# Mutating a minibinder against a DUF4136 domain-containing protein

A methionine on a strand stands out in this otherwise arginine-rich site on a DUF4136 domain-containing protein from Cyclobacteriaceae. A 65-residue minibinder meets the site with two helices and their connecting loop.

Target sequence: MKNLAPILLLTILFCACTNFNRAVNTKKFTVPDEPIDNFMVLFVEYGDEITRLDEEHYIKAIKGKFNNLEHQRFRDHMAELSWNIFSPTLSFDYRRVFEVHQDYSFEEFQKGLDQPNLEYVLLINMKNNDAMGEVLRRNFQVFLFDKNQPNPIWTGFGYHNPGNLNQRGTARRLLNRIKKDLIRDGLIMG

Starting binder: SEEERKMLLEFLAIAIEELAELIEDYKESIVDPGHPNYVSEEEFKEDAKQIIKYIIKVIKALEKL

This is the structural model for those sequences.
């Protein structure tokens, strides 16, 4: 009955090695000279790929998604957790700027981003799951945008969480993974 | 197939990493209840059970290959 403990321990050691492989799934494009100190965290469930933050992609992926509450509890958890997790980087709560039940034009969205001390958007997009038979993996794209430029300055692959999306811990683990990748790539302070 | 095995191994590695991170967060939560990543004992037990169940599911899928 004790033979499983060594296997579990070896499995945990293997996890440490694979942690580095997950880190190489990020890309830097236009890296600021200094770490950024603010962003608004925005979560969407587009299902497909987002590549730019221009009017076309806003209409497809973001517009009306404040009203699409398929995973409202998960979205609320991420907004609430971001304040503490990304400290000292200031995360703005999108719910204080955008009303959940309102639909905004691209111009109105850009005006909503015109807040004092807000320069960046951290966009997290939930894509369709990967599946291998009955085994699922959740997929997230992660983008860091300058609010005034359509091309991202950084991208990451926020991967899978097997947990229940309604659980606070699921959002916490995703945000902490994104934080680690941003720190490693020099985008925010540790 | 070999591709299926590789994908399932990736699923497994990530789930194990999530479990390791949960354990670390809980350990820190015992020492510092104000920690930004605070995890209650109840949350730890529930999340750990779900991650372990998923790990077992992935291992069983690997055995069928």
């Amino acid at each position: 009955m004790k033979n499983l403990a060594p296997i579990l321990l070896l499995t945990i050691l293997f996890c440490a090695c694979t942690n580095f492989n997950r880190a190489v799934n990020t890309k830097k494009f236009t890296v600021p000279d200094e770490p950024i100190d603010n962003f608004m965290v925005l979560f969407v469930e587009y299902g497909d790929e987002i590549t730019r933050l221009d009017e076309e992609h806003y209409i497809k992926a973001i517009k009306g998604k404040f009203n699409n509450l398929e995973h409202q509890r998960f979205r609320d958890h991420m907004a609430e957790l971001s304040w503490n997790i990304f400290s000292p980087t200031l995360s703005f709560d999108y719910r204080r700027v955008f009303e959940v039940h309102q639909d905004y034009s691209f111009e109105e969205f850009q005006k909503g981003l015109d807040q004092p001390n807000l320069e960046y958007v951290l966009l997290i997009n939930m894509k369709n799951n990967d599946a291998m038979g009955e085994v699922l993996r959740r997929n997230f794209q992660v983008f860091l945008f300058d609010k005034n430029q359509p091309n991202p300055i950084w991208t990451g692959f926020g991967y899978h969480n097997p947990g229940n999306l309604n659980q606070r811990g699921t959002a916490r683990r995703l945000l902490n993974r994104i934080k680690k990748d941003l720190i490693r790539d020099g985008l925010i302070m540790g | 197939s070999e591709e299926e095995r590789k994908m399932l191994l990736e699923f497994l590695a990530i789930a194990i990493e999530e479990l390791a991170e949960l354990i670390e967060d809980y350990k820190e939560s015992i020492v510092d209840p104000g920690h930004p990543n605070y995890v209650s004992e109840e949350e730890f037990k529930e999340d750990a059970k779900q991650i372990i169940k998923y790990i077992i599911k992935v291992i069983k899928a690997l055995e069928k290959l």

All structures and changes in binding described here are computed, and none has been measured. Each mutant is made from, and compared with, the best binder so far, called the working design. Mutations are always in the binder.

## Mutant 1: A13S, I16Y, D47Y

On helix 1, Ala13 has no steady partner and Ile16 rests against target Ile12 and Cys15. On helix 2, Asp47 forms a salt bridge with target Arg173. Predicted affinity falls. The mutant cannot be placed reliably on the target, so contacts cannot show which mutation is responsible.

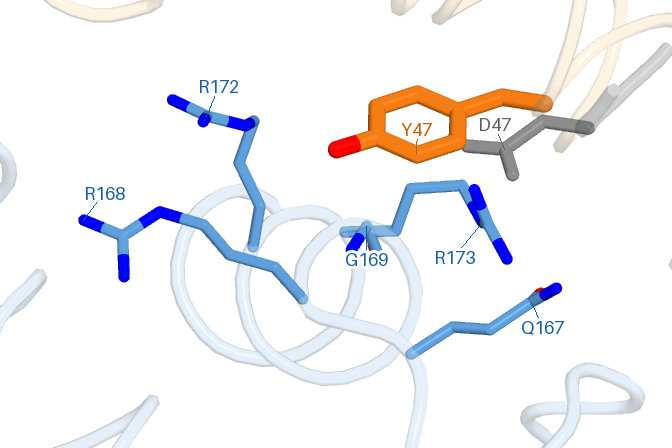
D47Y near target Arg172 and Arg173, with the old side chain gray, the new one orange and target residues blue. The close-ups each come from a single predicted structure, whose polar contacts are dashed; only those that persist from model to model count as bonds in the text.

## Mutant 2: E17Y, E21G, E43Q

These glutamates all form salt bridges: Glu17 with target Arg22 and Arg177, Glu21 with target Arg177 and Lys180, and Glu43 with target Arg172. Predicted binding is weaker, and no dependable complex emerges. Removing so much negative charge opposite a basic surface is a plausible cause, though the mutations cannot be judged separately.

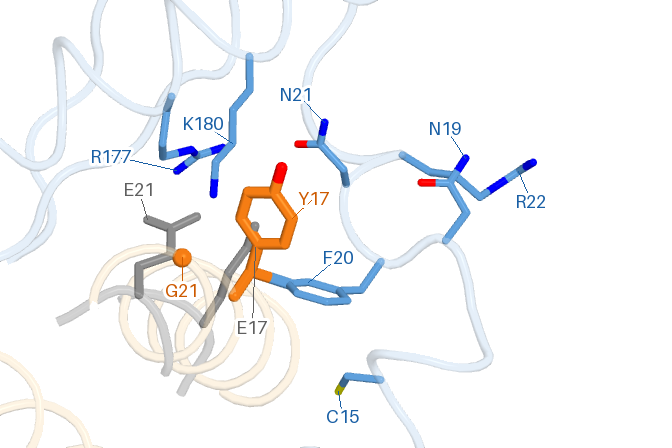
E17Y and E21G near target Arg22, Arg177 and Lys180.

## Mutant 3: Y54V

Tyr54, on helix 2, lies against target Val135 and Pro162 and hydrogen-bonds to the backbone of target Leu136. The mutation is predicted to impair binding. The binder's placement becomes uncertain, perhaps because valine lacks both the ring's reach and the hydroxyl.

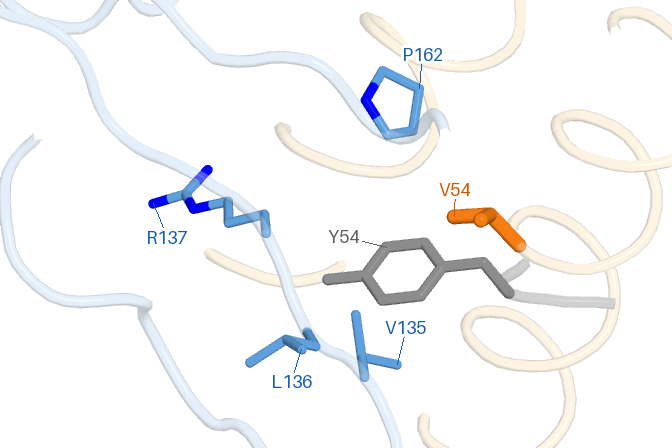
Y54V beside target Val135, Leu136 and Pro162.

## Mutant 4: M7W

Met7, early in helix 1, touches the target's strand methionine, Met132. Predicted affinity rises, and this becomes the working design. Trp7 keeps that contact and adds target Arg137, probably because a broad ring can lie against both methionine and arginine. Binder Glu17 also trades its salt bridge with target Arg22 for one with Lys180.

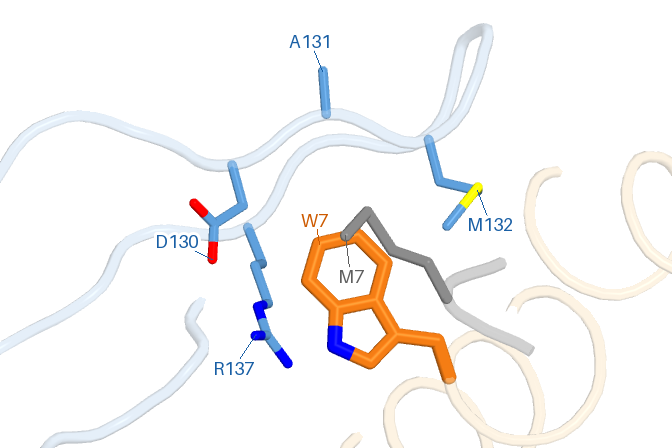
M7W beside target Met132 and Arg137.

## Mutant 5: D47S

In the working design, Asp47 only grazes target Gly169, Arg172 and Arg173. The change is computed to be favorable and is carried forward.

Ser47 makes little contact itself. Elsewhere, binder Glu17 and Glu18 gain salt bridges with target Arg22 and Arg177, respectively, while binder Glu4 loses target Met132. A small, neutral side chain may let the helices settle differently.

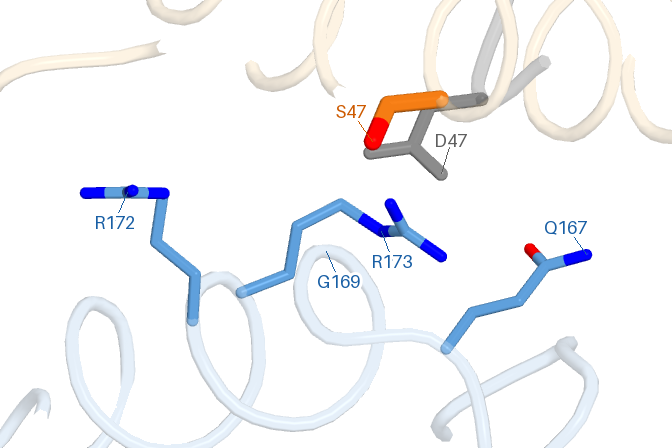
D47S near target Gly169, Arg172 and Arg173.

## Mutant 6: K57P

Lys57, on helix 2, brushes target Glu134 and Val135. Predicted affinity decreases sharply. Binder Leu8 and Tyr54 both lose their packing against target Val135. Proline lacks the backbone NH needed for helical hydrogen bonding, so it probably distorts the helix beside this hydrophobic patch.

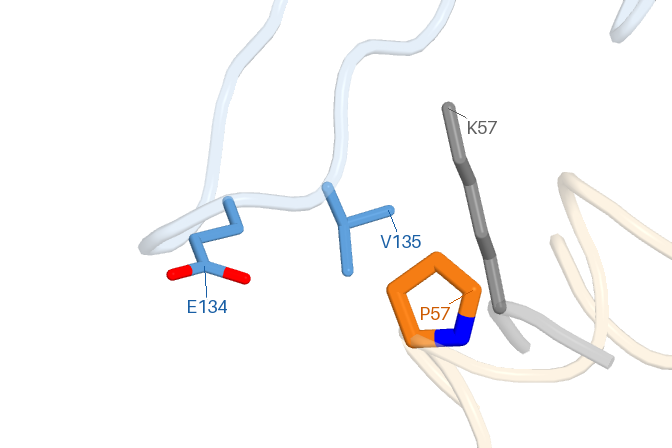
K57P beside target Glu134 and Val135.

## Mutant 7: L9I, L12F, Y54R

Leu9 contacts target Phe14 and Phe20, Leu12 contacts target Thr11 and Cys15, and Tyr54 meets target Val135, His160 and Pro162. Predicted binding is far weaker.

The binder shifts: Ile9 has no steady partner, Phe12 keeps only target Thr11, and Arg54 only target Pro162. Losing the tyrosine ring is a likely contributor, given mutant 3, but is not isolated here.

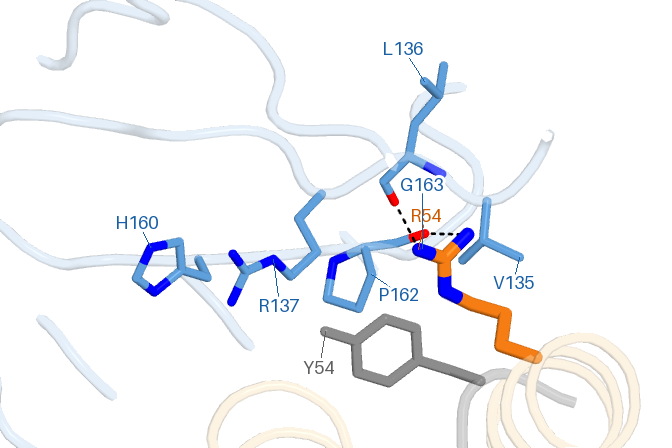
Y54R near target Val135, His160 and Pro162.

## Mutant 8: Q50E

Gln50, on helix 2, touches target Gly163 and hydrogen-bonds to target Gln167, Thr170 and Arg173. Predicted affinity is about the same, so the working design stays. Glu50 loses those hydrogen bonds and merely skims the nearby target loop. Attraction to the basic surface may offset the loss.

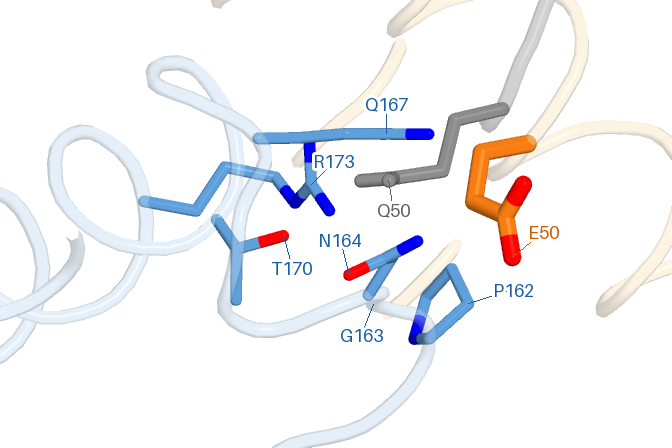
Q50E near target Gly163, Gln167, Thr170 and Arg173.

## Mutant 9: L8M

Leu8, on helix 1, sits against target Met132 and Val135. Predicted binding hardly changes, and leucine stays. Met8 touches the same residues, suggesting that either hydrophobic side chain can fill this space.

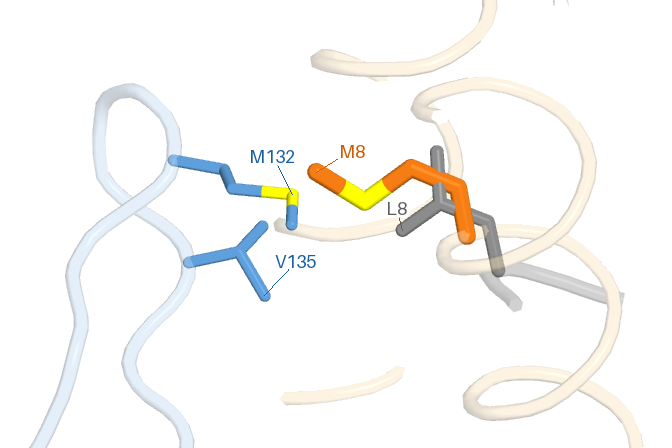
L8M beside target Met132 and Val135.

## Mutant 10: F11G, E18D, Q50E

Phe11 lies against target Arg137 and His160, Glu18 forms salt bridges with target Arg173 and Arg177, and Gln50 hydrogen-bonds to target Gln167, Thr170 and Arg173. Together, the mutations are predicted to improve binding, and all three are kept.

Gly11 grazes target Arg137, Asp18 touches target Arg173, and Glu50 touches target Gln167. The binder shifts, bringing Trp7 onto target Asp130 and Ala131 and Glu4 back to target Met132. Removing bulk at position 11 might permit this, but only Q50E has been tried alone, with little effect.

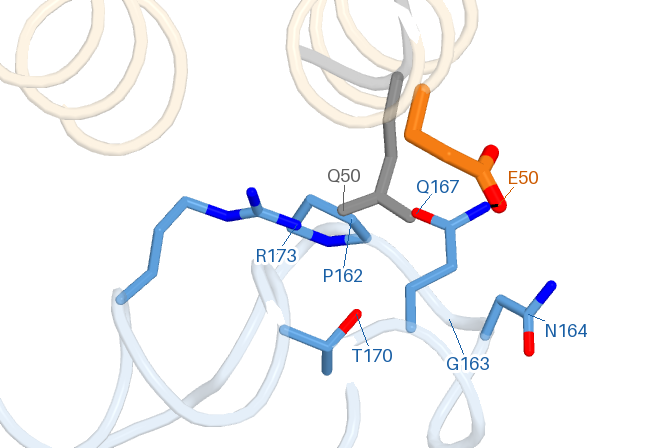
Q50E near target Gly163, Gln167 and Arg173.

## Mutant 11: D18W

Asp18, on helix 1, rests against target Arg173. Predicted affinity holds about level, and aspartate stays. Trp18 additionally reaches target His160, Asn161 and Pro162, while binder Ile14 loses target Arg22. The gains and the loss may cancel.

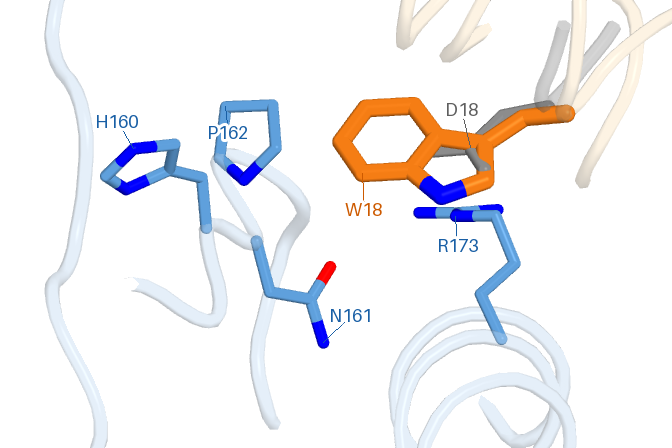
D18W near target His160, Asn161, Pro162 and Arg173.

## Mutant 12: I14T

Ile14, midway along helix 1, contacts target Arg22 and Tyr159. The mutation is computed to be roughly neutral and is not kept. Thr14 makes only glancing contacts, which suggests that the isoleucine's packing contributes little.

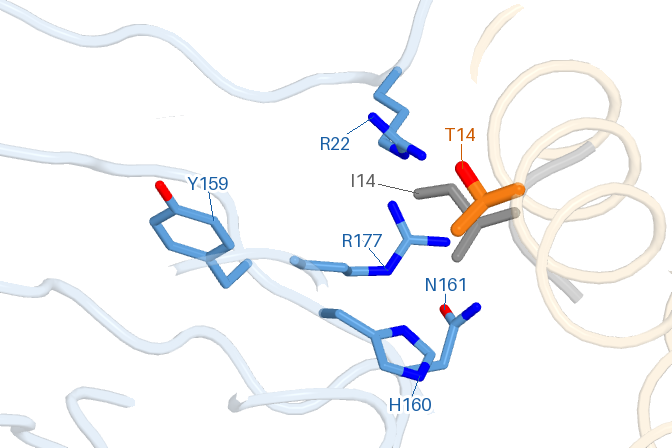
I14T near target Arg22 and Tyr159.

## Mutant 13: K57Y

Lys57 is still only just within reach of target Glu134 and Val135. Predicted binding is essentially unchanged, so lysine remains. Tyr57 leans on target Glu134. Tolerance of such a different side chain supports the idea that proline's problem here is the backbone.

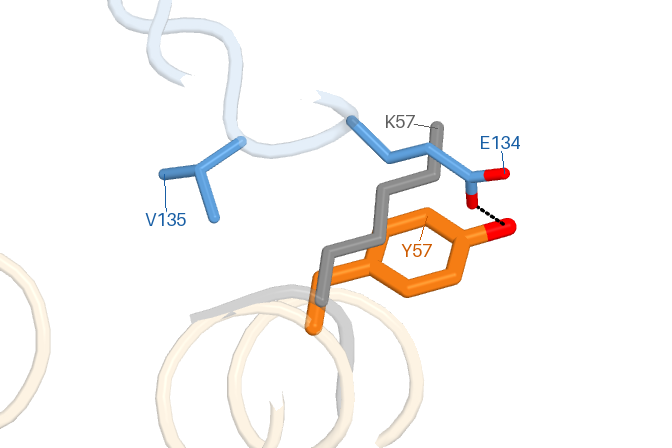
K57Y beside target Glu134 and Val135.

## Mutant 14: E4W, L8Y, S47Q

Glu4 touches target Met132, Leu8 touches target Met132 and Val135, and Ser47 skims target Gln167, Gly169 and Arg173. Predicted affinity decreases.

Trp4 adds target Gly133, Tyr8 hydrogen-bonds to the backbone of target Met132, and Gln47 hydrogen-bonds to target Gln167 and Arg173. However, binder Ile14, Glu43 and Val58 lose packing. The larger side chains may collectively disturb the fit elsewhere.

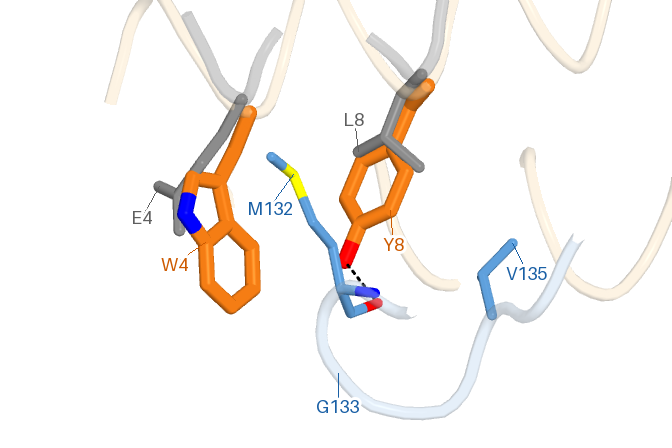
L8Y and E4W beside target Met132, Gly133 and Val135.

## Mutant 15: A15V, V39L, S47D

Ala15 has no steady partner, loop residue Val39 touches target Arg172, and Ser47 lightly meets target Gln167, Gly169 and Arg173. This combination is computed to be strongly unfavorable.

Val15 reaches target Pro162, Leu39 keeps its partner, and Asp47 forms salt bridges with target Arg172 and Arg173. Yet the binder moves, and its Asn37 and Tyr38 lose hydrogen bonds to target Arg172. The new salt bridges may come at the loop's expense, though no single mutation can be blamed.

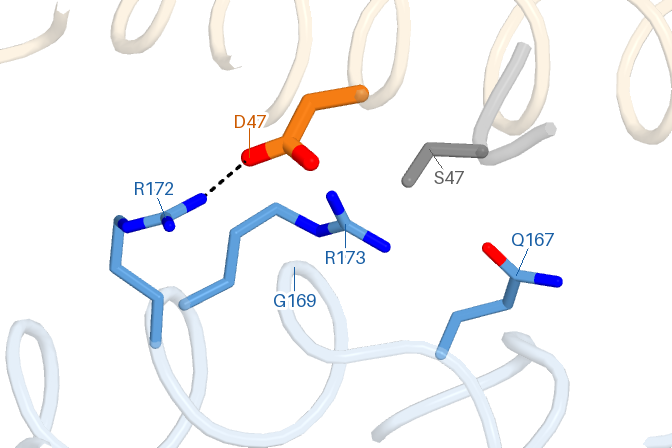
S47D near target Gly169, Arg172 and Arg173.

## Mutant 16: G11R, H35S, E50Q

Gly11 grazes target Arg137, His35 in the loop has no lasting contact, and Glu50 touches target Gln167. Predicted affinity falls steeply.

Ser35 remains free and Gln50 keeps the same partner, but Arg11 presses against target Val135 and Arg137, bringing positive charges together. The binder shifts, and its Asn37 loses hydrogen bonds to target Arg172 and Asn176. Repulsion and crowding at position 11 are likely causes, though untested alone.

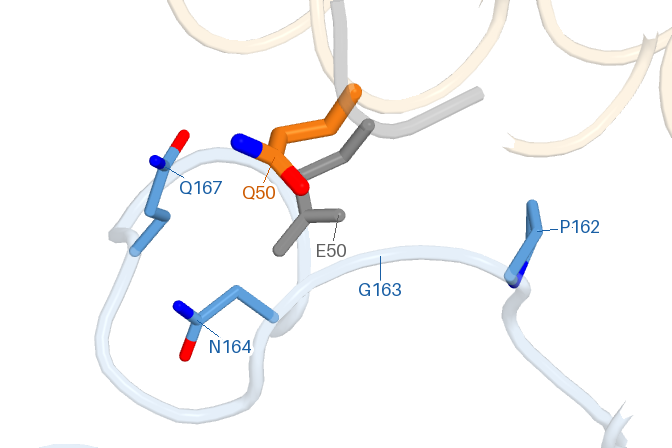
E50Q near target Gly163, Asn164 and Gln167.

## Mutant 17: W7F

Trp7 covers target Asp130, Ala131, Met132, Val135 and Arg137. Predicted binding is comparable, and tryptophan stays. Phe7 retains all these neighbors except target Val135, so a smaller aromatic ring appears sufficient.

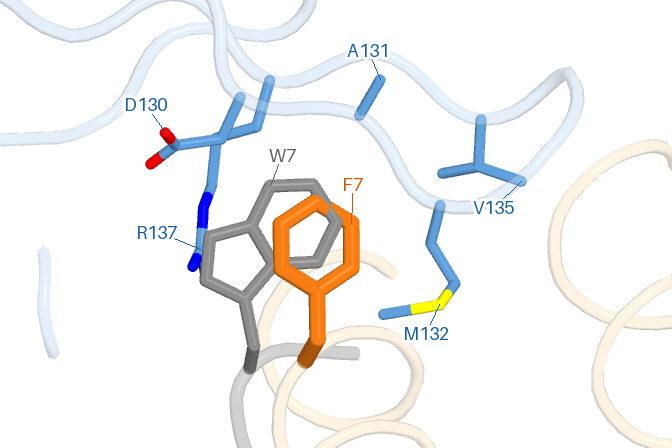
W7F among target Asp130, Ala131, Met132, Val135 and Arg137.

## Mutant 18: D25W

Asp25, late in helix 1, scarcely reaches target Asn176. Predicted affinity increases, and the mutation is kept. Trp25 lies against target Arg172 and Asn176. As at position 7, the likely benefit is an aromatic surface laid against an arginine.

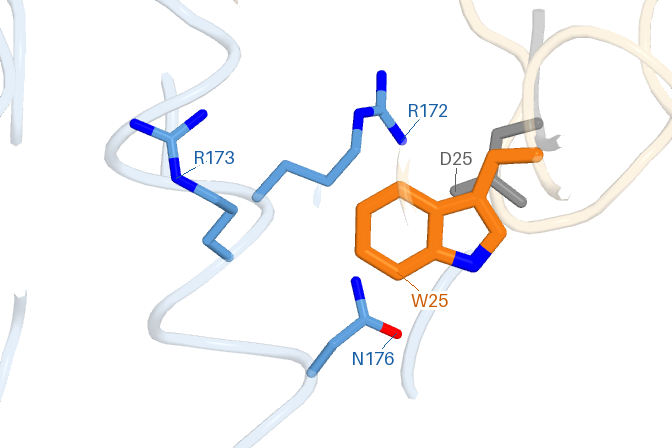
D25W beside target Arg172, Arg173 and Asn176.

## What this target wants from a binder

Mutant 18 is the best design overall, with far stronger predicted binding than the start and a confidently modelled interface. It carries M7W, F11G, E18D, D25W, D47S and Q50E.

Final binder: SEEERKWLLEGLAIAIEDLAELIEWYKESIVDPGHPNYVSEEEFKESAKEIIKYIIKVIKALEKL

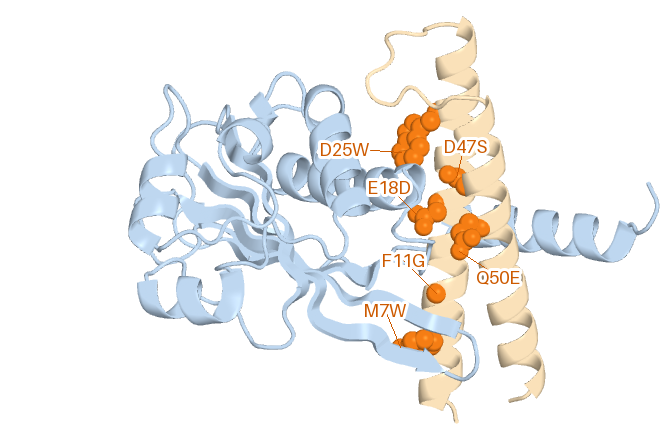
The final complex, with the target pale blue, the binder pale orange and side chains that differ from the start as orange spheres.

The predictions favor aromatic anchors at binder positions 7, 25 and 54. Tryptophan or phenylalanine at 7 covers target Met132 and Arg137, tryptophan at 25 meets target Arg172 and Asn176, and tyrosine at 54 spans target Val135 and Pro162. Leucine or methionine at 8 completes the hydrophobic patch.

Around these anchors, the modelled interface matches acids to the target's bases: binder Glu10 to Arg137, Glu17 to Arg22, Asp18 to Arg177, Glu21 to Lys180, and Glu43 to Arg168 and Arg172. The binder's loop holds target Arg172 through Asn37, Tyr38 and Val39. Acid is not favored everywhere, however, since serine outperforms aspartate at 47. A small residue also seems to suit position 11, although that evidence comes only from combined mutations. Positions 14, 18, 50 and 57 tolerate some variation.

The predictions argue against proline at 57, losing the ring at 54, stripping several bridging glutamates at once and, probably, placing positive charge beside target Arg137. They also disfavor gaining local contacts at the cost of the loop's hydrogen bonds or established packing.